# Substitutions in a minibinder against a HicB-like antitoxin domain

The surface covered by the binder on its target, a HicB-like antitoxin domain-containing protein, ran from β-strands bearing a tryptophan and glutamates, across a glycine-rich loop, to one face of a helix. The 84-residue minibinder lay against it mainly through its third and fourth helices.

Target sequence: MLKSYPVIFHKEEEGYWVEFPEFGGGTQGEDLEEAMKNARQMLESVLASYLDEGLVLPISSDIQKISVEDGFATMIQADPSPYLKNNKAIRKNVTVPEWLIRLADRDRVNYSEVLTKALEKKLQL

Starting binder sequence: SRPRRAVNKLKRMVDNGAPYKDVIEQGEKAANTIIKDVKPTRKVIKALEYNIKFLKKALKEGYSPKAIKITLQNLVIFMRSVLQ

The predicted pose of the binder on its target:
Amino acid sequence: MLKSYPVIFHKEEEGYWVEFPEFGGGTQGEDLEEAMKNARQMLESVLASYLDEGLVLPISSDIQKISVEDGFATMIQADPSPYLKNNKAIRKNVTVPEWLIRLADRDRVNYSEVLTKALEKKLQL
Amino acid sequence: SRPRRAVNKLKRMVDNGAPYKDVIEQGEKAANTIIKDVKPTRKVIKALEYNIKFLKKALKEGYSPKAIKITLQNLVIFMRSVLQ
Repeated sequence: MLKSYPVIFHKEEEGYWVEFPEFGGGTQGEDLEEAMKNARQMLESVLASYLDEGLVLPISSDIQKISVEDGFATMIQADPSPYLKNNKAIRKNVTVPEWLIRLADRDRVNYSEVLTKALEKKLQL
Repeated sequence: SRPRRAVNKLKRMVDNGAPYKDVIEQGEKAANTIIKDVKPTRKVIKALEYNIKFLKKALKEGYSPKAIKITLQNLVIFMRSVLQ
């Protein structure tokens, strides 16, 4: 599950400080490479925390509407899945119309995979 | 140290579910204490100030209590990294 959010890198004399418009929280780095690494790590952690707490993820801002005076904005992509506390697959019993199940079985559909992707899409993940 | 004690108090308030107005005030106190006593670099000062500004805005605008808590938890982590 990959999510992308804009992140603002403000240049300072000794590196960068980093702004997260949708999440708050600041981080920093001594150079661009460190600041980008810290930004991704923080984004991963924040996303995992939101999902673990059952919070709806904020809609990603349009990067073209972000104005930056002393620095730049870029999209940072992160996958929080490895950091989720409740990432273990669990069994859920569901009822699906028999005619549809017979077609799915004919085509050897992976129910768990299809359901997971459908839930991710429905939840806008 | 005074900054470490202020950050430890902030951590306890977040963990114990103190009213977020009070927690954010302690967050600002801790940030100001770090700025005064540690005299960190300008980028660290700006990151601290941004965090406090965001938290005050989030509280005023009625952000989810859990979202505010997550931001506060991340602020504590950042502050502790500054104090290492």

All structures and all changes in binding described here were computed, and none was checked by experiment. Each step altered the working design, meaning the highest-ranked variant up to that point, and was compared with it. Substitutions always refer to the binder.

## Step 1: F78A

The predicted effect of F78A was negative. In helix 4, F78 had rested against the target's strand residues T27 and Q28, whereas the alanine variant could not be placed reliably on the target. Removing the ring probably took away useful packing surface. The starting design was kept.

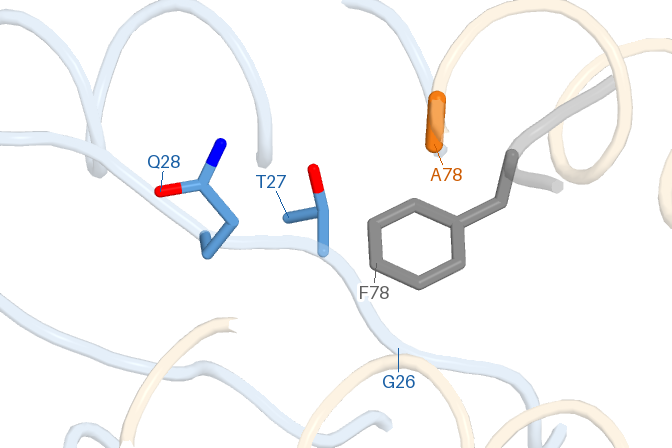
F78A beside target G26, T27 and Q28, with the old side chain in gray, the new one in orange and target residues in blue. In every panel, a dashed line is a polar contact in that particular model; the description keeps to bonds found in a majority of the models.

## Step 2: N51T and N74D

Together, N51T and N74D came out behind in the prediction. N51 in helix 3 had hydrogen-bonded to the backbone of target G25, and N74 in helix 4 had grazed target M42 and V46. The variant gave no dependable complex. A carboxylate near those nonpolar residues may have been costly, but the two effects could not be separated, and neither substitution was retained.

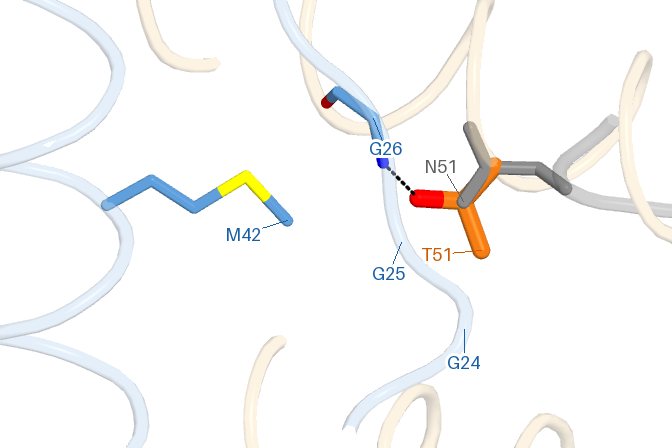
N51T with target G24, G25, G26 and M42.

## Step 3: K43A

With K43A, predicted binding was much stronger. The lysine in helix 3 had touched target E12, E14, G15, Y16, W17 and Q28 and hydrogen-bonded to the E14 backbone. Alanine met only E12 and W17, and binder N51 also lost its hydrogen bond to target G25.

These losses did not explain the gain. One interpretation is that the long, charged lysine had been crowded against the strands and partly stripped of water, while a methyl group fitted without that cost. K43A entered the working design.

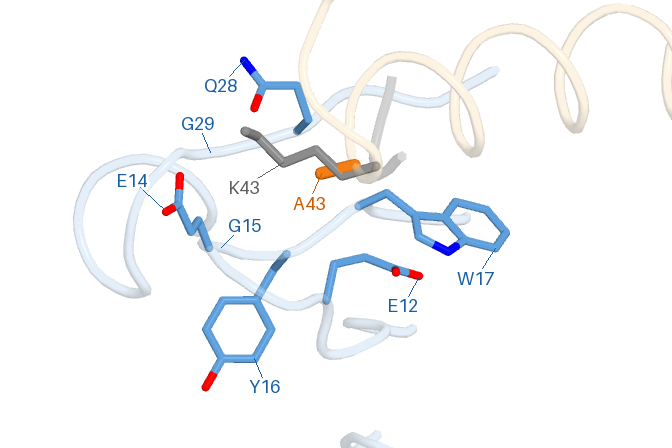
K43A among target E12, E14, Y16, W17 and Q28.

## Step 4: K46R and A67L

The variant carrying K46R and A67L scored below the working design. In helix 3, arginine preserved the lysine's contact with target W17 and added a salt bridge to target E12. In helix 4, leucine pressed against target Y50, which alanine had only brushed. However, target F23 lost both its contact with binder F54 and its backbone hydrogen bond to binder T71. The larger side chains may have shifted the binder away from the loop, and both were set aside.

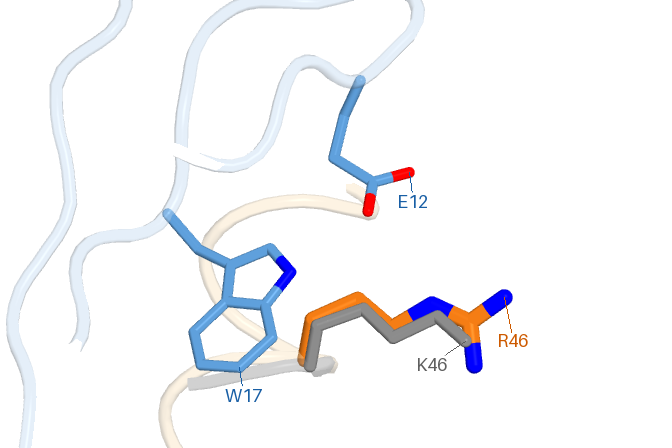
K46R next to target E12 and W17.

## Step 5: K46I and F54H

Predicted binding was weaker with K46I and F54H. Isoleucine lay against target E12 as well as W17. In helix 3, F54 had covered target F23 and G24, while histidine hydrogen-bonded to the F23 backbone and touched G24 and G25. Binder N51 gained contact with target G26, but binder A43 parted from target W17, binder Y50 from target G24, and binder T71 lost its hydrogen bond. The new polar contact apparently did not offset this rearrangement, and the pair was dropped.

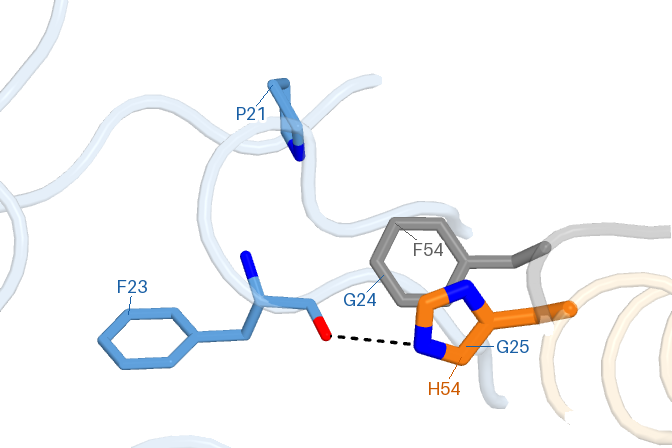
F54H at target P21, F23, G24 and G25.

## Step 6: F78I

F78I was predicted to be highly damaging. Where phenylalanine had rested on target T27 and Q28, isoleucine only skimmed G26 and T27. Binder A43 traded target W17 for G15, binder Y50 left target G24, and the hydrogen bond from binder T71 disappeared, although binder K66 gained a salt bridge to target E53. Hydrophobicity alone seemed insufficient here, perhaps because a branched side chain could not reproduce a flat ring. F78 stayed.

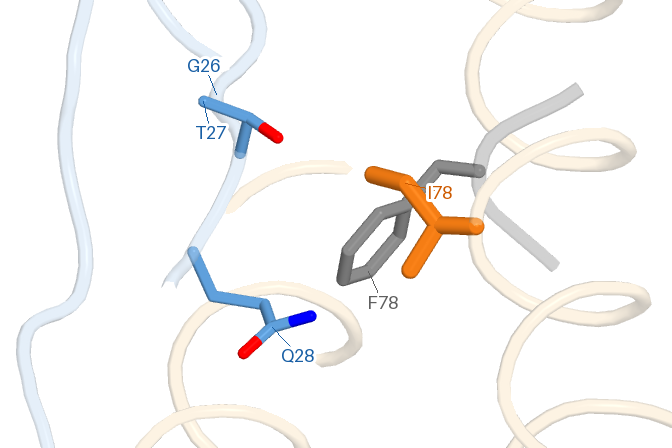
F78I alongside target G26, T27 and Q28.

## Step 7: I70R

I70R came out far behind in the prediction. From helix 4, I70 had nestled against S49 and Y50 of the target helix, and with arginine the binding arrangement became uncertain. A long, charged side chain was probably ill suited to this close packing, despite the acidic target residues nearby. Isoleucine was retained.

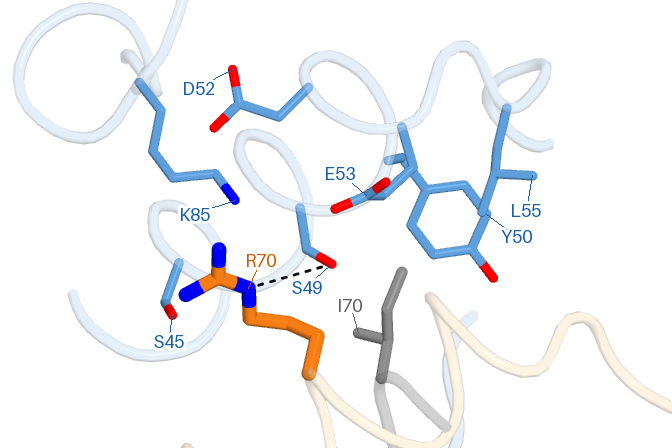
I70R with target S49, Y50, D52, E53 and L55.

## Step 8: Y50H

Y50H, in binder helix 3, scored about level with the working design. Tyrosine had contacted target W17, E19, G24 and G25 and hydrogen-bonded to the backbone of target F20. Histidine kept that packing except at G24 and bonded to the G25 backbone instead. Either polar aromatic ring therefore seemed able to serve, and the working design kept its tyrosine.

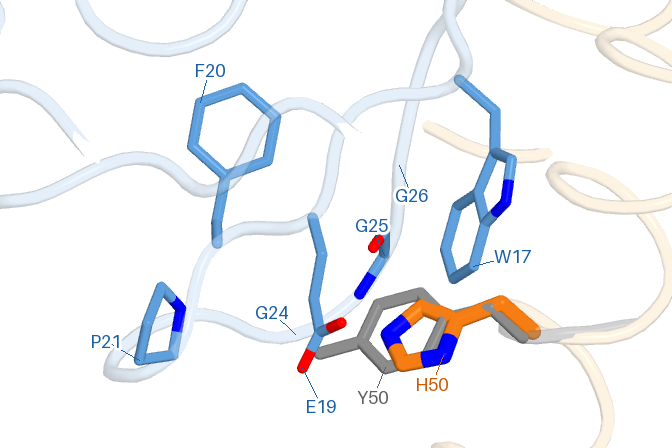
Binder Y50H near target W17, E19, F20, G24 and G25.

## Step 9: A67F

A67F had a negative predicted effect. Alanine had sat at the edge of target Y50 and L55, whereas the new ring leaned on target F23. Binder N74 gained a hydrogen bond to target S45, but the target loop lost packing from binder Y50 and F54 and its hydrogen bond to binder T71. As with leucine in step 4, added bulk may have pushed neighboring residues off the loop. A67 remained.

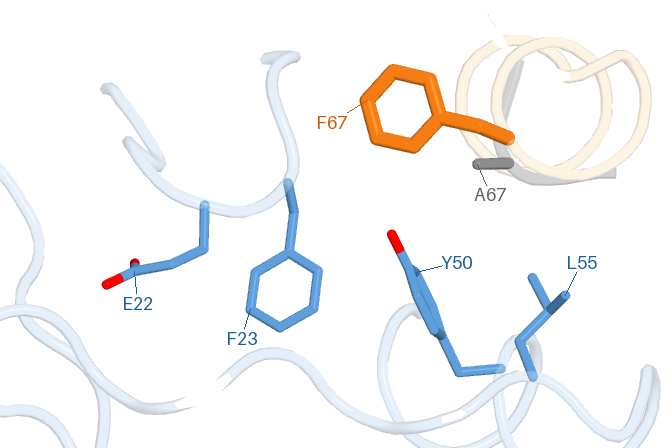
A67F with target E22, F23, Y50 and L55.

## Step 10: K46I and F78Y

Combining K46I with F78Y made predicted binding much weaker. K46 had lain against target W17, and F78 against target T27 and Q28, but the variant's placement was too uncertain for new contacts to be read. K46I had also been present in step 5, which cast some suspicion on it without isolating its effect. Neither substitution was carried forward.

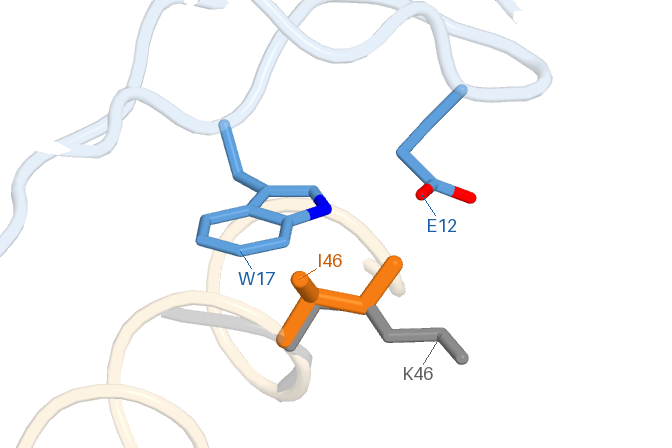
K46I beside target E12 and W17, with the variant superimposed on the working design's pose.

## Step 11: T71P

T71P scored below the working design. The threonine in helix 4 had hydrogen-bonded to the backbone of target F23, a residue that proline scarcely reached. Binder K66 also lost its hydrogen bond to the backbone of target E53. Proline lacks both a hydroxyl and a backbone NH, so it plausibly removed an anchor and distorted the helix at once. T71 was kept.

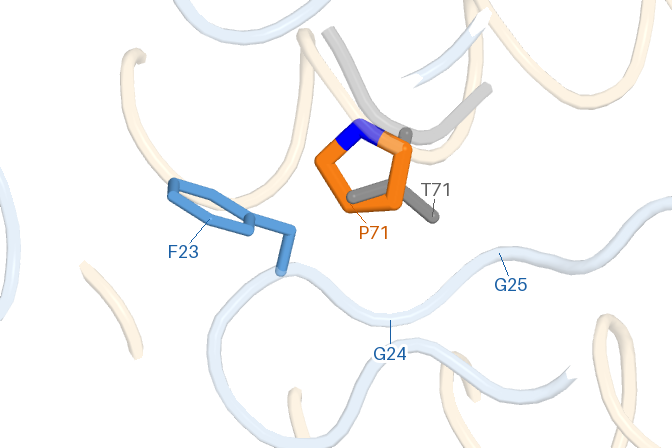
T71P facing target F23, G24 and G25.

## Step 12: K46W and I70Y

The predicted effect of K46W with I70Y was strongly negative. The original residues had packed against target W17 and against target S49 and Y50, respectively, and no trustworthy complex emerged once both were large aromatics. Crowding at position 70 would agree with the arginine result, although the tryptophan could also have contributed. The working design was unchanged.

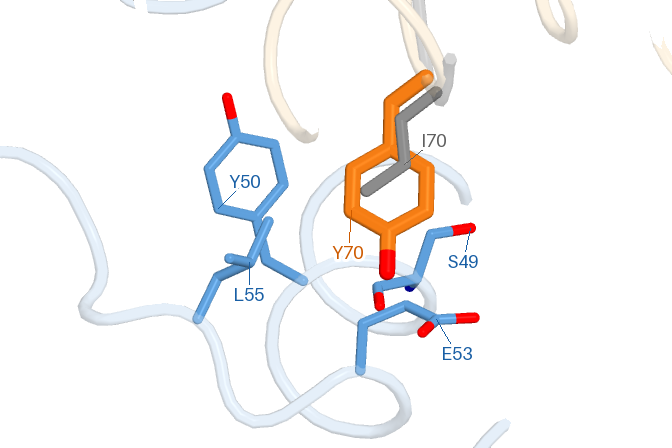
I70Y near target S49, Y50, E53 and L55, with the variant overlaid on the working design's pose.

## Step 13: N74H

N74H was predicted to be advantageous. Asparagine had made only glancing contact with M42, S45 and V46 on the target helix. Histidine packed against S45 and V46 and hydrogen-bonded to S45. Its ring probably filled a loosely occupied space while offering a polar partner to the serine, suiting a patch of mixed character. N74H joined K43A in the working design.

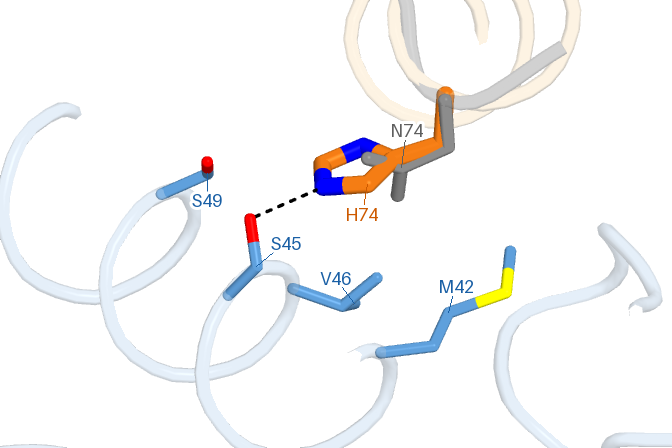
N74H opposite target M42, S45, V46 and S49.

## Step 14: F78T

F78T weakened predicted binding. Threonine formed a hydrogen bond to the backbone of target G26 but gave up the ring's packing on target T27 and Q28, and binder A67 lost contact with target Y50. As with alanine and isoleucine, the missing aromatic surface was a likely cause. The substitution was not adopted.

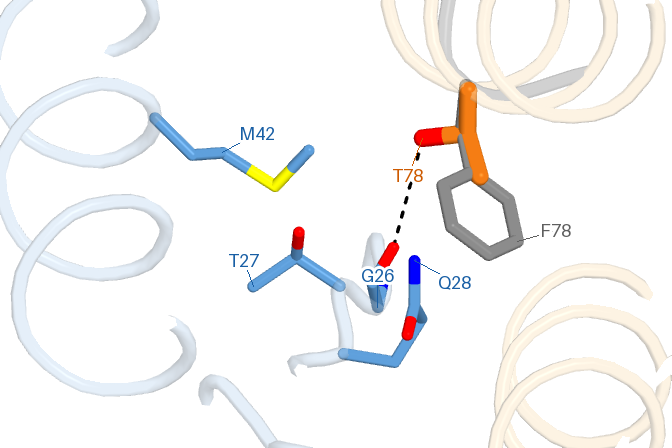
F78T next to target G26, T27, Q28 and M42.

## Step 15: A67V and I70F

A67V with I70F scored far below the working design. Phenylalanine kept the isoleucine's contacts with target S49 and Y50 and extended to E53 and L55, while valine made less contact with target Y50 than alanine had. Elsewhere, binder A43 separated from target W17, and binder T71 lost its bond to target F23. Extra bulk against the target helix may have tilted the binder at the expense of the rest of the interface. Both substitutions were discarded.

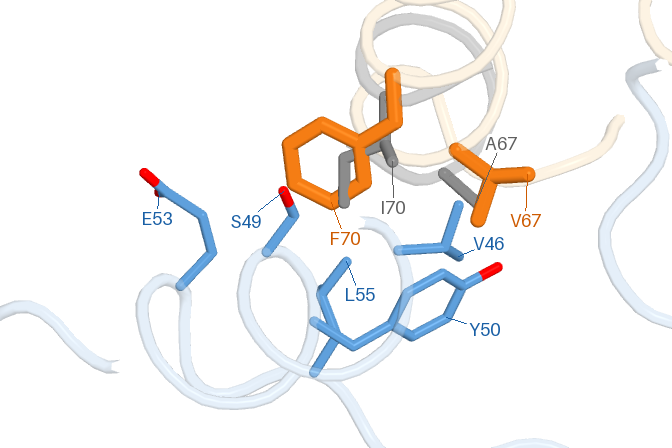
I70F and A67V with target V46, S49, Y50, E53 and L55.

## Step 16: F54Y and S64D

F54Y with S64D came out ahead in the prediction. Tyrosine covered target F23 and G24 as phenylalanine had, and aspartate, in a binder loop, stayed at the fringe of target L55 like the serine before it. Binder K66 lost its hydrogen bond to the backbone of target E53. The contacts offered no explanation for the gain, and neither substitution could be credited alone. Both entered the working design.

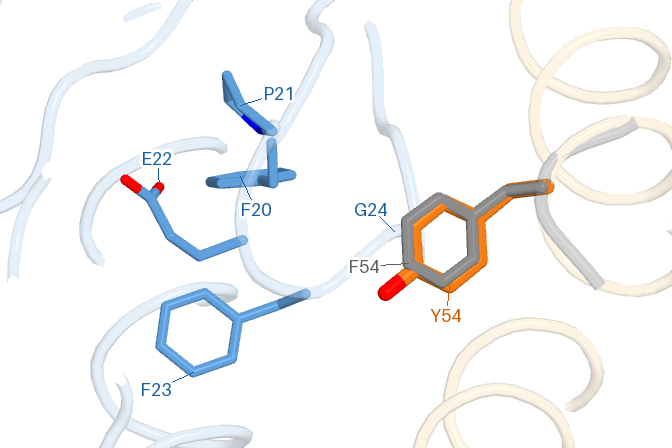
F54Y along target F20, P21, E22, F23 and G24.

## Step 17: N51T and F78Y

N51T with F78Y was predicted to be tolerated, with little net change. Threonine kept the asparagine's packing on target G25 and its hydrogen bond to the G26 backbone, but not the bond to G25. Tyrosine rested on target T27 and hydrogen-bonded to Q28, and binder A47 gained contact with target G26. This suggested that N74D and K46I had mattered in steps 2 and 10, although the background had since changed and the present substitutions might have offset each other. The pair was not taken up.

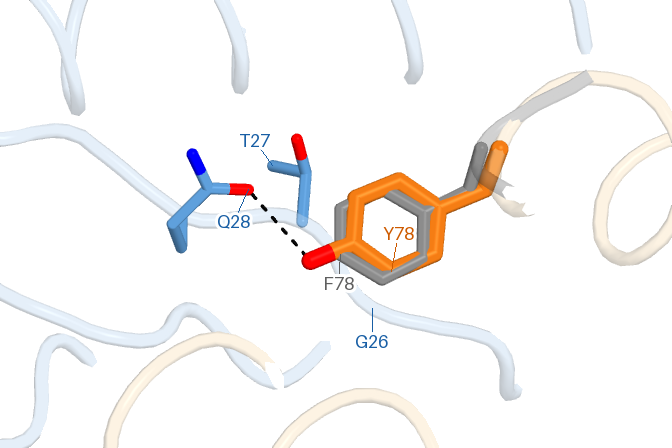
F78Y beside target G26, T27 and Q28.

## Final design: K43A, F54Y, S64D and N74H

The best design overall came from step 16. Its predicted binding was much stronger than that of the start, and its interface was modelled with confidence.

Final binder sequence: SRPRRAVNKLKRMVDNGAPYKDVIEQGEKAANTIIKDVKPTRAVIKALEYNIKYLKKALKEGYDPKAIKITLQHLVIFMRSVLQ

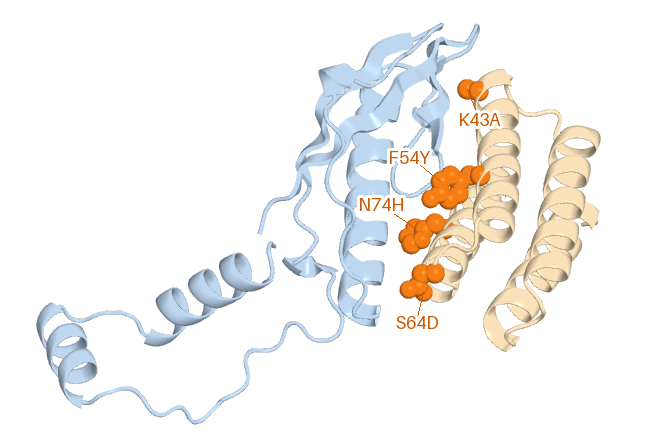
The final complex, with the target in pale blue, the binder in pale orange and the side chains that differ from the start as orange spheres.

## What the predictions favored

Against the target's strands, the predictions favored a small residue at binder position 43, beside target W17, and an aromatic ring at position 78, over target T27 and Q28. Along the glycine-rich loop, they favored rings at binder positions 50 and 54, with polar side chains at 51 and 71 to hydrogen-bond to the target backbone. Against the target helix, the preferred binder residues were alanine at 67, isoleucine at 70 and histidine at 74.

The predictions disfavored lysine at binder position 43, proline at 71, the nonaromatic residues tried at 78, and added bulk at 67 or 70. Every variant that replaced binder K46 also fell behind, though each carried a second substitution. A new salt bridge or broader local packing brought no predicted benefit when the binder's contacts with the target loop were lost in exchange.